# Designing a minibinder against uridine kinase

The target is uridine kinase from Tissierellia, possibly a single domain of it: MLITLDGFSGSGKSTLAKKLEREIPGIRVIKADDFFYQRGEKRDKRAGNFNVRRFIKEVTPQIKRGSGFFIRAYDCRSGKFFKKWIPEGNITILEGSYTSTPSLDSYRDLGFFVNCDRREREIRVKSREGDNYLNFLNRWFKDEYNFEIKFRTYKNSIIVNNYNELRDYICGEKLLKIKNLQVR

The starting design is a 94-residue minibinder: DRDRRSLDVDFLSDTRARVELRENGRTRRGTVPAKLFELPNDRTVRIFFFDGRFFYIFIRKLDDGIYLFVIVAGGEKYEVTTPFDGRTLRYTNN

Computed backbone of the complex, before any changes:
Amino acid sequence: MLITLDGFSGSGKSTLAKKLEREIPGIRVIKADDFFYQRGEKRDKRAGNFNVRRFIKEVTPQIKRGSGFFIRAYDCRSGKFFKKWIPEGNITILEGSYTSTPSLDSYRDLGFFVNCDRREREIRVKSREGDNYLNFLNRWFKDEYNFEIKFRTYKNSIIVNNYNELRDYICGEKLLKIKNLQVR
Amino acid sequence: DRDRRSLDVDFLSDTRARVELRENGRTRRGTVPAKLFELPNDRTVRIFFFDGRFFYIFIRKLDDGIYLFVIVAGGEKYEVTTPFDGRTLRYTNN
């Protein structure tokens, strides 16, 4: 089972994915950041900096098996690949911006988008990027927004505001809480 | 009523659904491919693309013959608790 967890930069999607993996047996996480394009590599226009074709080729055949496997993770800072172990699991979460790309539609079983106020996202990015923050806002936020408009990501995804909502969709233990406390 | 919404889904098979959507005074009908997946805690999700958007329908048995449906589409979420025979879901907002 392949689940995508998308969201704009600074939305907290990585934290939510890590918490799911830690708390829910059978969940494993793959980061879209491990599949960034190499420097100088010709980009496919369909998924920003996410090399979706490499993910499809190298990862999607392995997901069905449920067993653990290695991926070739790309470290964009060093420009090098390294092996990363992905443990066994029945539910694979691909976490990252642009994971709602239509190029994954035939592979994606569930698509989530983390809702987060732009101001909150800006604060998190500023804390993370320091002096480079304005360049990040002017480039990455615009690119992410244009992607969402082009592919209708928000309209086509299950919107979640927090961990409990995301967990409840996947695990189902608390669906009745959505209505109110007095449900049977 | 122009504000009334209804969704009727016949799950014809594990791979197909017949859909009737009434929304904004308009009715749309069609048969579409529909995925079926099992989720933890004896839940099922059905997924289809219809009228320009994905529909995610989470299905959980509550009691003998009674099911909870959580319908997610177009950035909106709806719930209905109803008898379900394994095939036909009917939802209306009133």

The target site centres on a hydrophobic patch of L110, I158 and Y169, bordered by polar D105, D109 and N156. The binder meets it with strands 4 to 8. Nothing here is tested experimentally: all structures and outcomes are model predictions. Each candidate is built from, and compared with, the best design so far, called the baseline.

## The binder's strands and the hydrophobic patch

The first candidate combines F54->R, L68->Y, V70->L and K77->R, and comes out ahead in the prediction. On strand 6, R54 keeps the phenylalanine's contact with target N156 and adds a salt bridge to target D105. On strand 7, the longer L70 rests against target Y169, which valine only grazes, while Y68 trades packing against target L176 for a marginal contact with L175. On strand 8, R77 skims target Y169 as lysine does. No substitution can take sole credit, and all four enter the baseline.

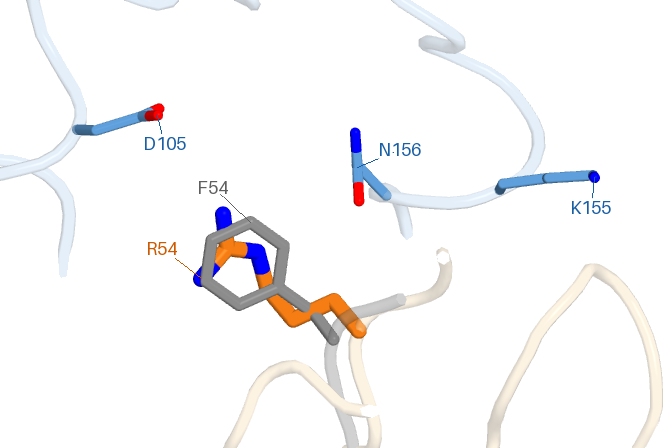
F54->R near target D105, K155 and N156, with the old side chain gray, the new one orange and target residues blue. Throughout, dashed lines are the polar contacts of just the one model drawn; only those that persist from model to model count as bonds in the text.

Y56->R, on strand 6, is predicted to be tolerated. Arginine still lies against target L110 and I158, but the tyrosine's hydrogen bond to the target N156 backbone goes. The binder shifts, gaining a salt bridge from its K35 to target D109 and losing the one made by its R54. These changes may offset each other, and the baseline stays.

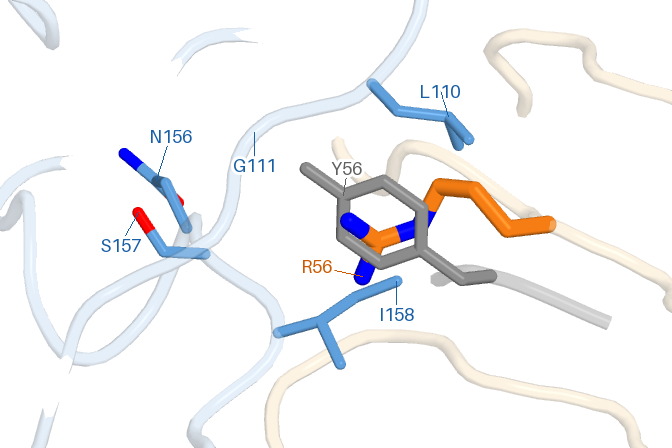
Y56->R beside target L110, N156 and I158.

On strand 5, V45->M leaves the prediction about level. Both side chains contact target L110, so the longer methionine seems to add nothing useful. Valine remains.

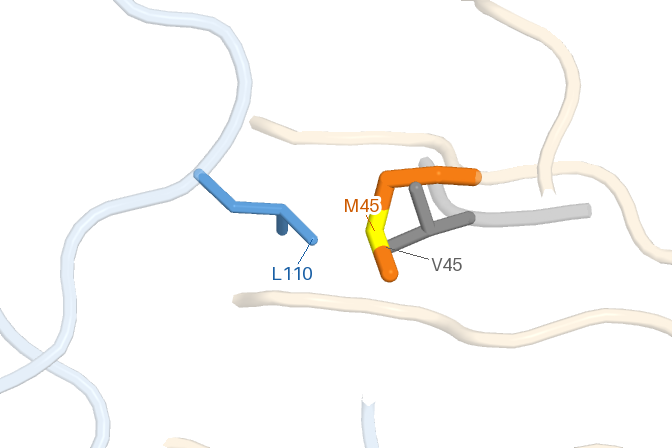
V45->M beside target L110.

Y68->D is also neutral by the score and is not kept. Aspartate sits more closely against target L175 than tyrosine does, and binder R43 and R77 gain hydrogen bonds to the target backbone at G172 and I159, respectively. Extra contacts need not make a better design.

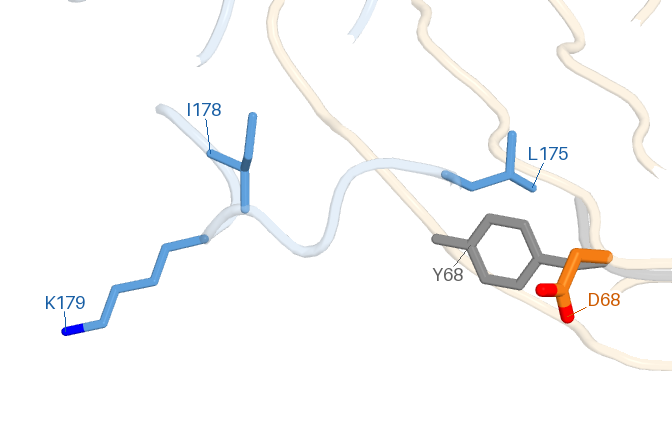
Y68->D near target L175, I178 and K179.

F58->V, on strand 6, is predicted to be severely damaging and is discarded. The phenylalanine ring lies against target I158 and Y169; with valine, the model cannot place the binder reliably. A short, branched side chain probably cannot reach far enough to cover this hydrophobic surface.

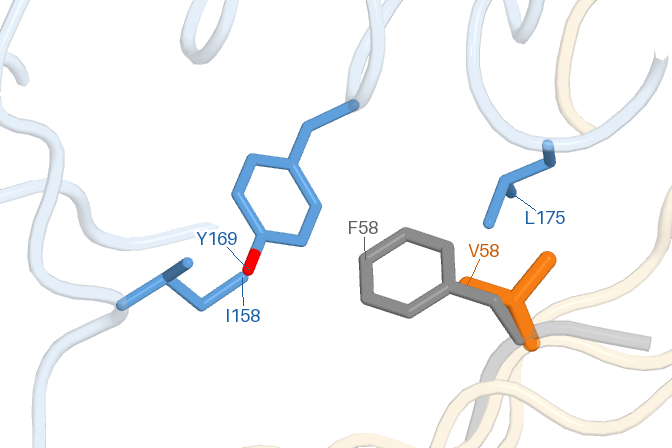
F58->V laid onto the baseline pose, with target I158, Y169 and L175.

With Y56->S, the candidate roughly ties the baseline, which stands. Serine loses the hydrogen bond to target N156 and scarcely reaches L110 and I158. The binder shifts, again trading its R54 salt bridge for one between its K35 and target D109. A large ring appears dispensable at position 56.

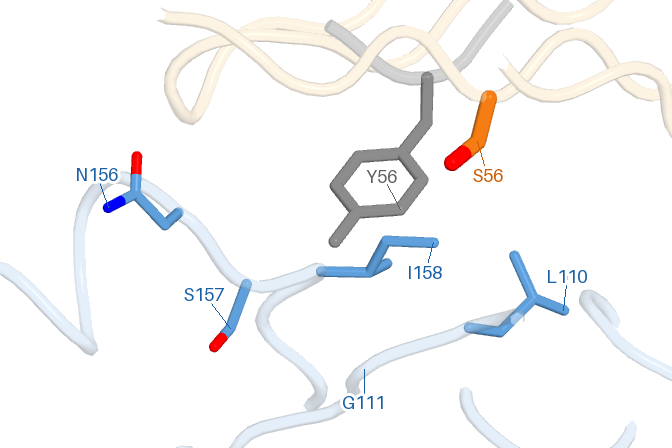
Y56->S beside target L110, N156 and I158.

## The surface around target N156 and I158

R54->N makes little difference to predicted binding and is not adopted. The salt bridge to target D105 disappears, but asparagine hydrogen-bonds to the target N156 backbone. One polar interaction plausibly replaces another.

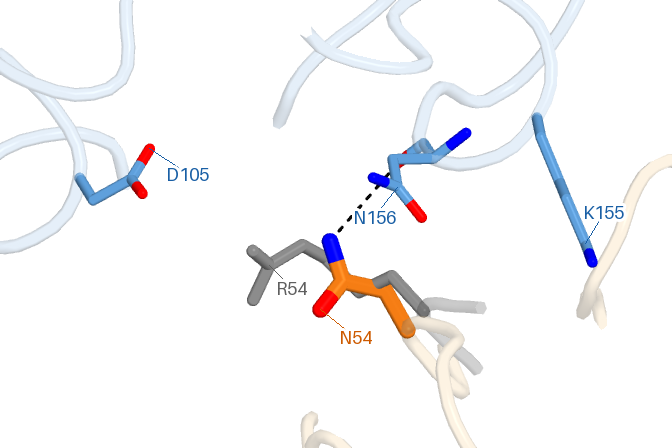
R54->N near target D105, K155 and N156.

At the same position, R54->H comes out behind in the prediction. Histidine loses the salt bridge and only brushes target N156. Shorter than arginine and usually uncharged, it apparently offers nothing in exchange, so arginine stays.

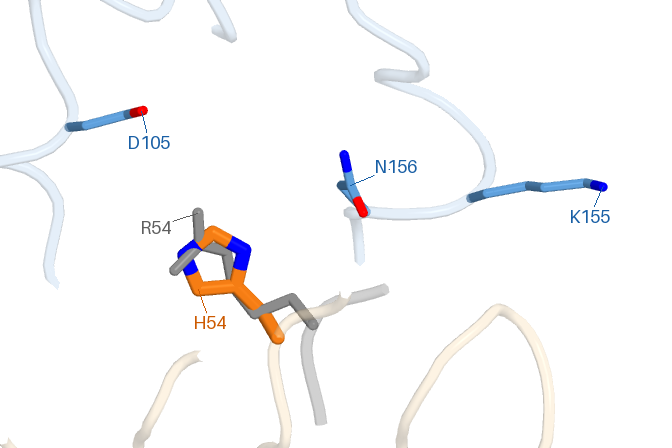
R54->H near target D105, K155 and N156.

The combination of L39->R, F49->R, F58->H and V72->F is far inferior by the score and is dropped. In the baseline, L39 on strand 4 contacts target M1, F49 on strand 5 grazes target N156, and F58 and V72 cover target I158 and Y169. The candidate has no dependable bound arrangement. Added charge, a more polar ring at 58 or crowding at 72 could each contribute.

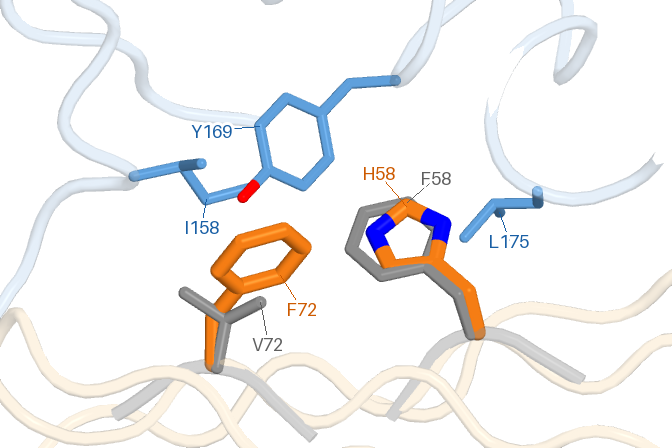
F58->H and V72->F laid onto the baseline pose, with target I158, Y169 and L175.

R54->S is predicted to weaken binding, so the baseline holds. Serine forfeits the salt bridge to target D105 and hardly meets N156. Together with asparagine and histidine, it suggests that position 54 benefits from a definite polar interaction, whether charged or not.

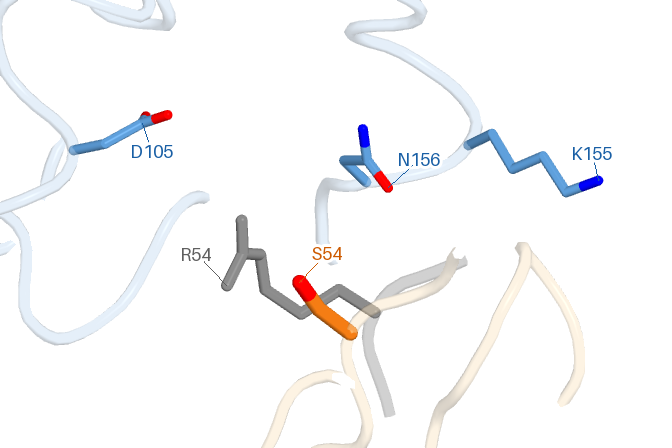
R54->S near target D105, K155 and N156.

Y56->N is predicted to be advantageous and joins the baseline. Asparagine keeps contact with target I158 but gives up L110 and the N156 hydrogen bond. Elsewhere, binder K35 pairs with target D109, and binder L39 and F49 meet target L110 and D105, respectively. The binder's R54 salt bridge is lost, as is packing by V45 and L70. Neighbouring residues may settle better, but the contacts do not clearly explain why asparagine outdoes arginine and serine.

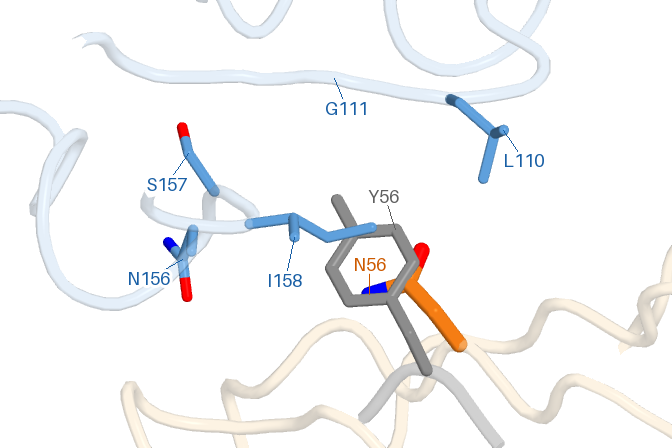
Y56->N beside target L110, N156 and I158.

## The helix end around target Y169

Together, N41->F, R43->N, G75->E and T81->D fall far behind in the prediction, and none is kept. Loop residue 41 exchanges its hydrogen bond to the target C171 backbone for packing. On strand 5, R43 bonds to the backbone of target Y169 and I170, whereas N43 bonds to C171 instead. Loop residue 75 loses its backbone hydrogen bond with target K155, and position 81 has no lasting contact either way. Disrupted hydrogen bonding is a likely cause, though no substitution is isolated.

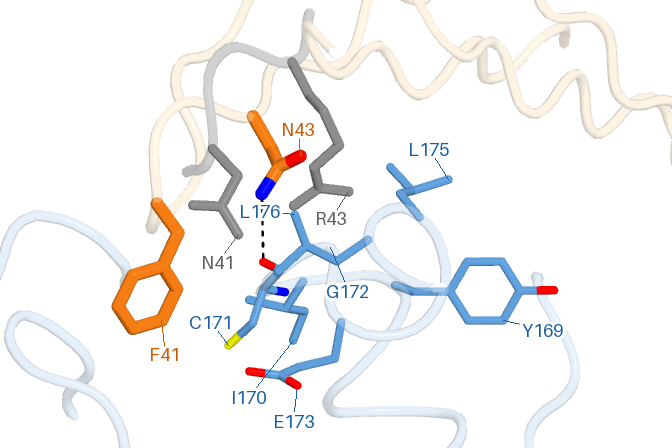
R43->N and N41->F near target Y169, I170, C171 and G172.

Another candidate carries P40->F, N41->T, R43->L and L70->G; it is predicted to weaken binding greatly and is set aside. In the baseline, binder P40, N41 and R43 engage the target from Y169 to G172, while L70 lightly touches Y169. The model finds no convincing placement after the change. Leucine's side chain cannot make arginine's hydrogen bonds, and glycine may destabilize strand 7, but any of the four could matter.

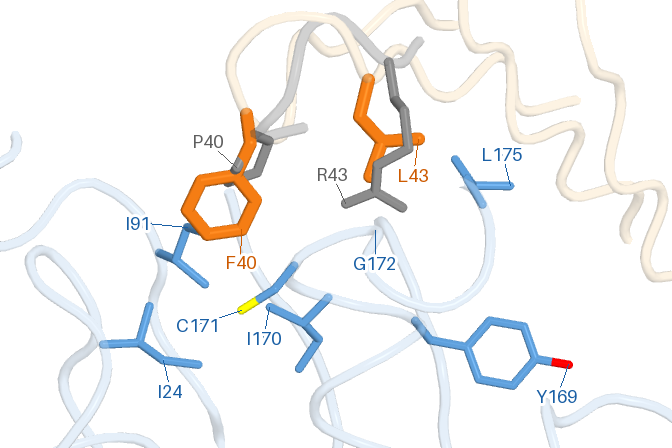
R43->L and P40->F near target I91, Y169, I170 and C171.

F58->Y proves highly damaging in the prediction, and phenylalanine stays. Tyrosine retains target I158 and Y169 and adds a hydrogen bond to the Y169 backbone, but leaves L110. The binder shifts: its R43 and R60 form salt bridges with target D168, while R43 loses its bond to target I170. Accommodating the hydroxyl may pull the interface out of a better fit.

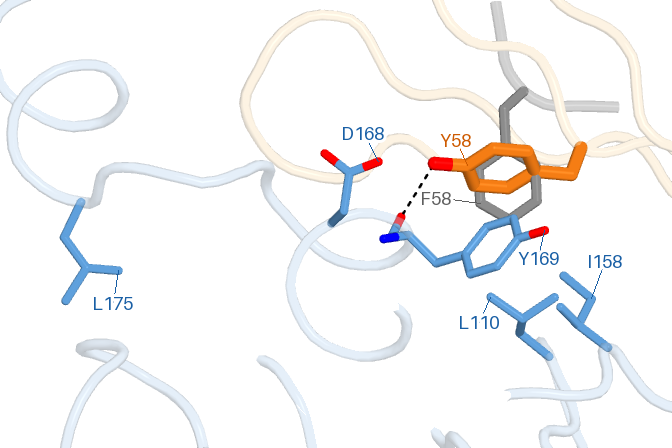
F58->Y among target L110, I158, D168 and Y169.

## The edge at target M1 and D109

F37->R, on strand 4, is superior by the score and is adopted. Arginine keeps the packing against target M1 and D109 and adds a salt bridge to D109, plausibly suiting this acidic edge better than a nonpolar ring. Binder positions 37 and 39 release target L110, which binder V45 and I47 now contact.

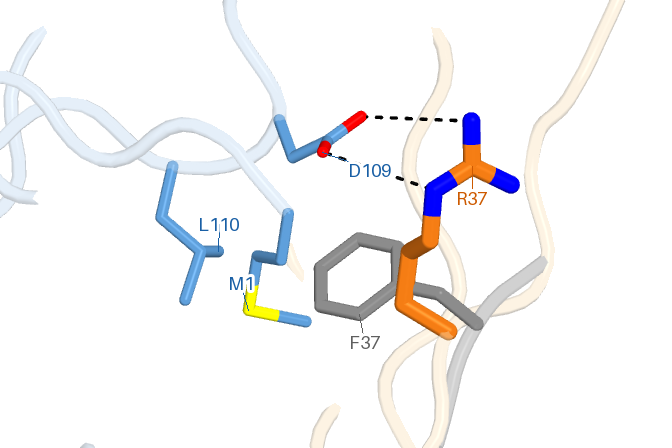
F37->R beside target M1, D109 and L110.

## The whole interface

The best design overall carries F37->R, F54->R, Y56->N, L68->Y, V70->L and K77->R. It is far ahead of the start in the prediction, with a confidently modelled interface.

Its sequence is: DRDRRSLDVDFLSDTRARVELRENGRTRRGTVPAKLRELPNDRTVRIFFFDGRRFNIFIRKLDDGIYYFLIVAGGERYEVTTPFDGRTLRYTNN

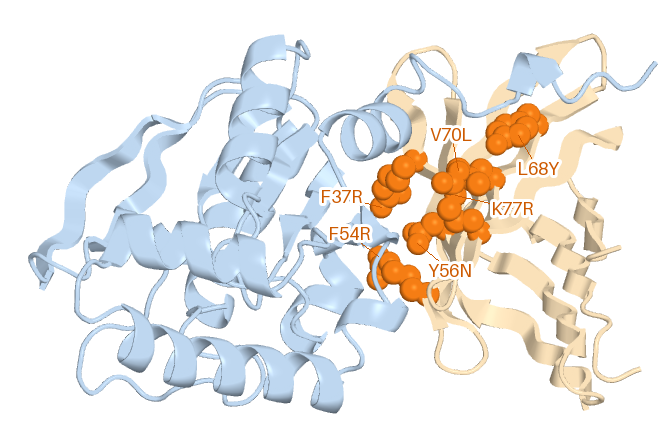
The final complex, with the target pale blue, the binder pale orange and side chains that differ from the start as orange spheres.

The predictions favor phenylalanine at binder position 58, covering target L110, I158 and Y169, with nonpolar binder residues V45, I47, L70 and V72 around it. Both shrinking this ring to valine and adding a hydroxyl are best avoided. The predictions also favor keeping the hydrogen bonds from binder N41, R43 and G75 to the target backbone, although that evidence comes only from combined substitutions.

At the polar border, the model prefers arginine at binder position 37, joining binder K35 against target D109. Position 56 accepts varied side chains, with asparagine the best of those tried. Position 54 favors arginine or asparagine over histidine or serine. In the final complex, R54 bonds to the backbone of target R108 and D109, so reaching a polar partner appears to matter more than preserving one particular salt bridge.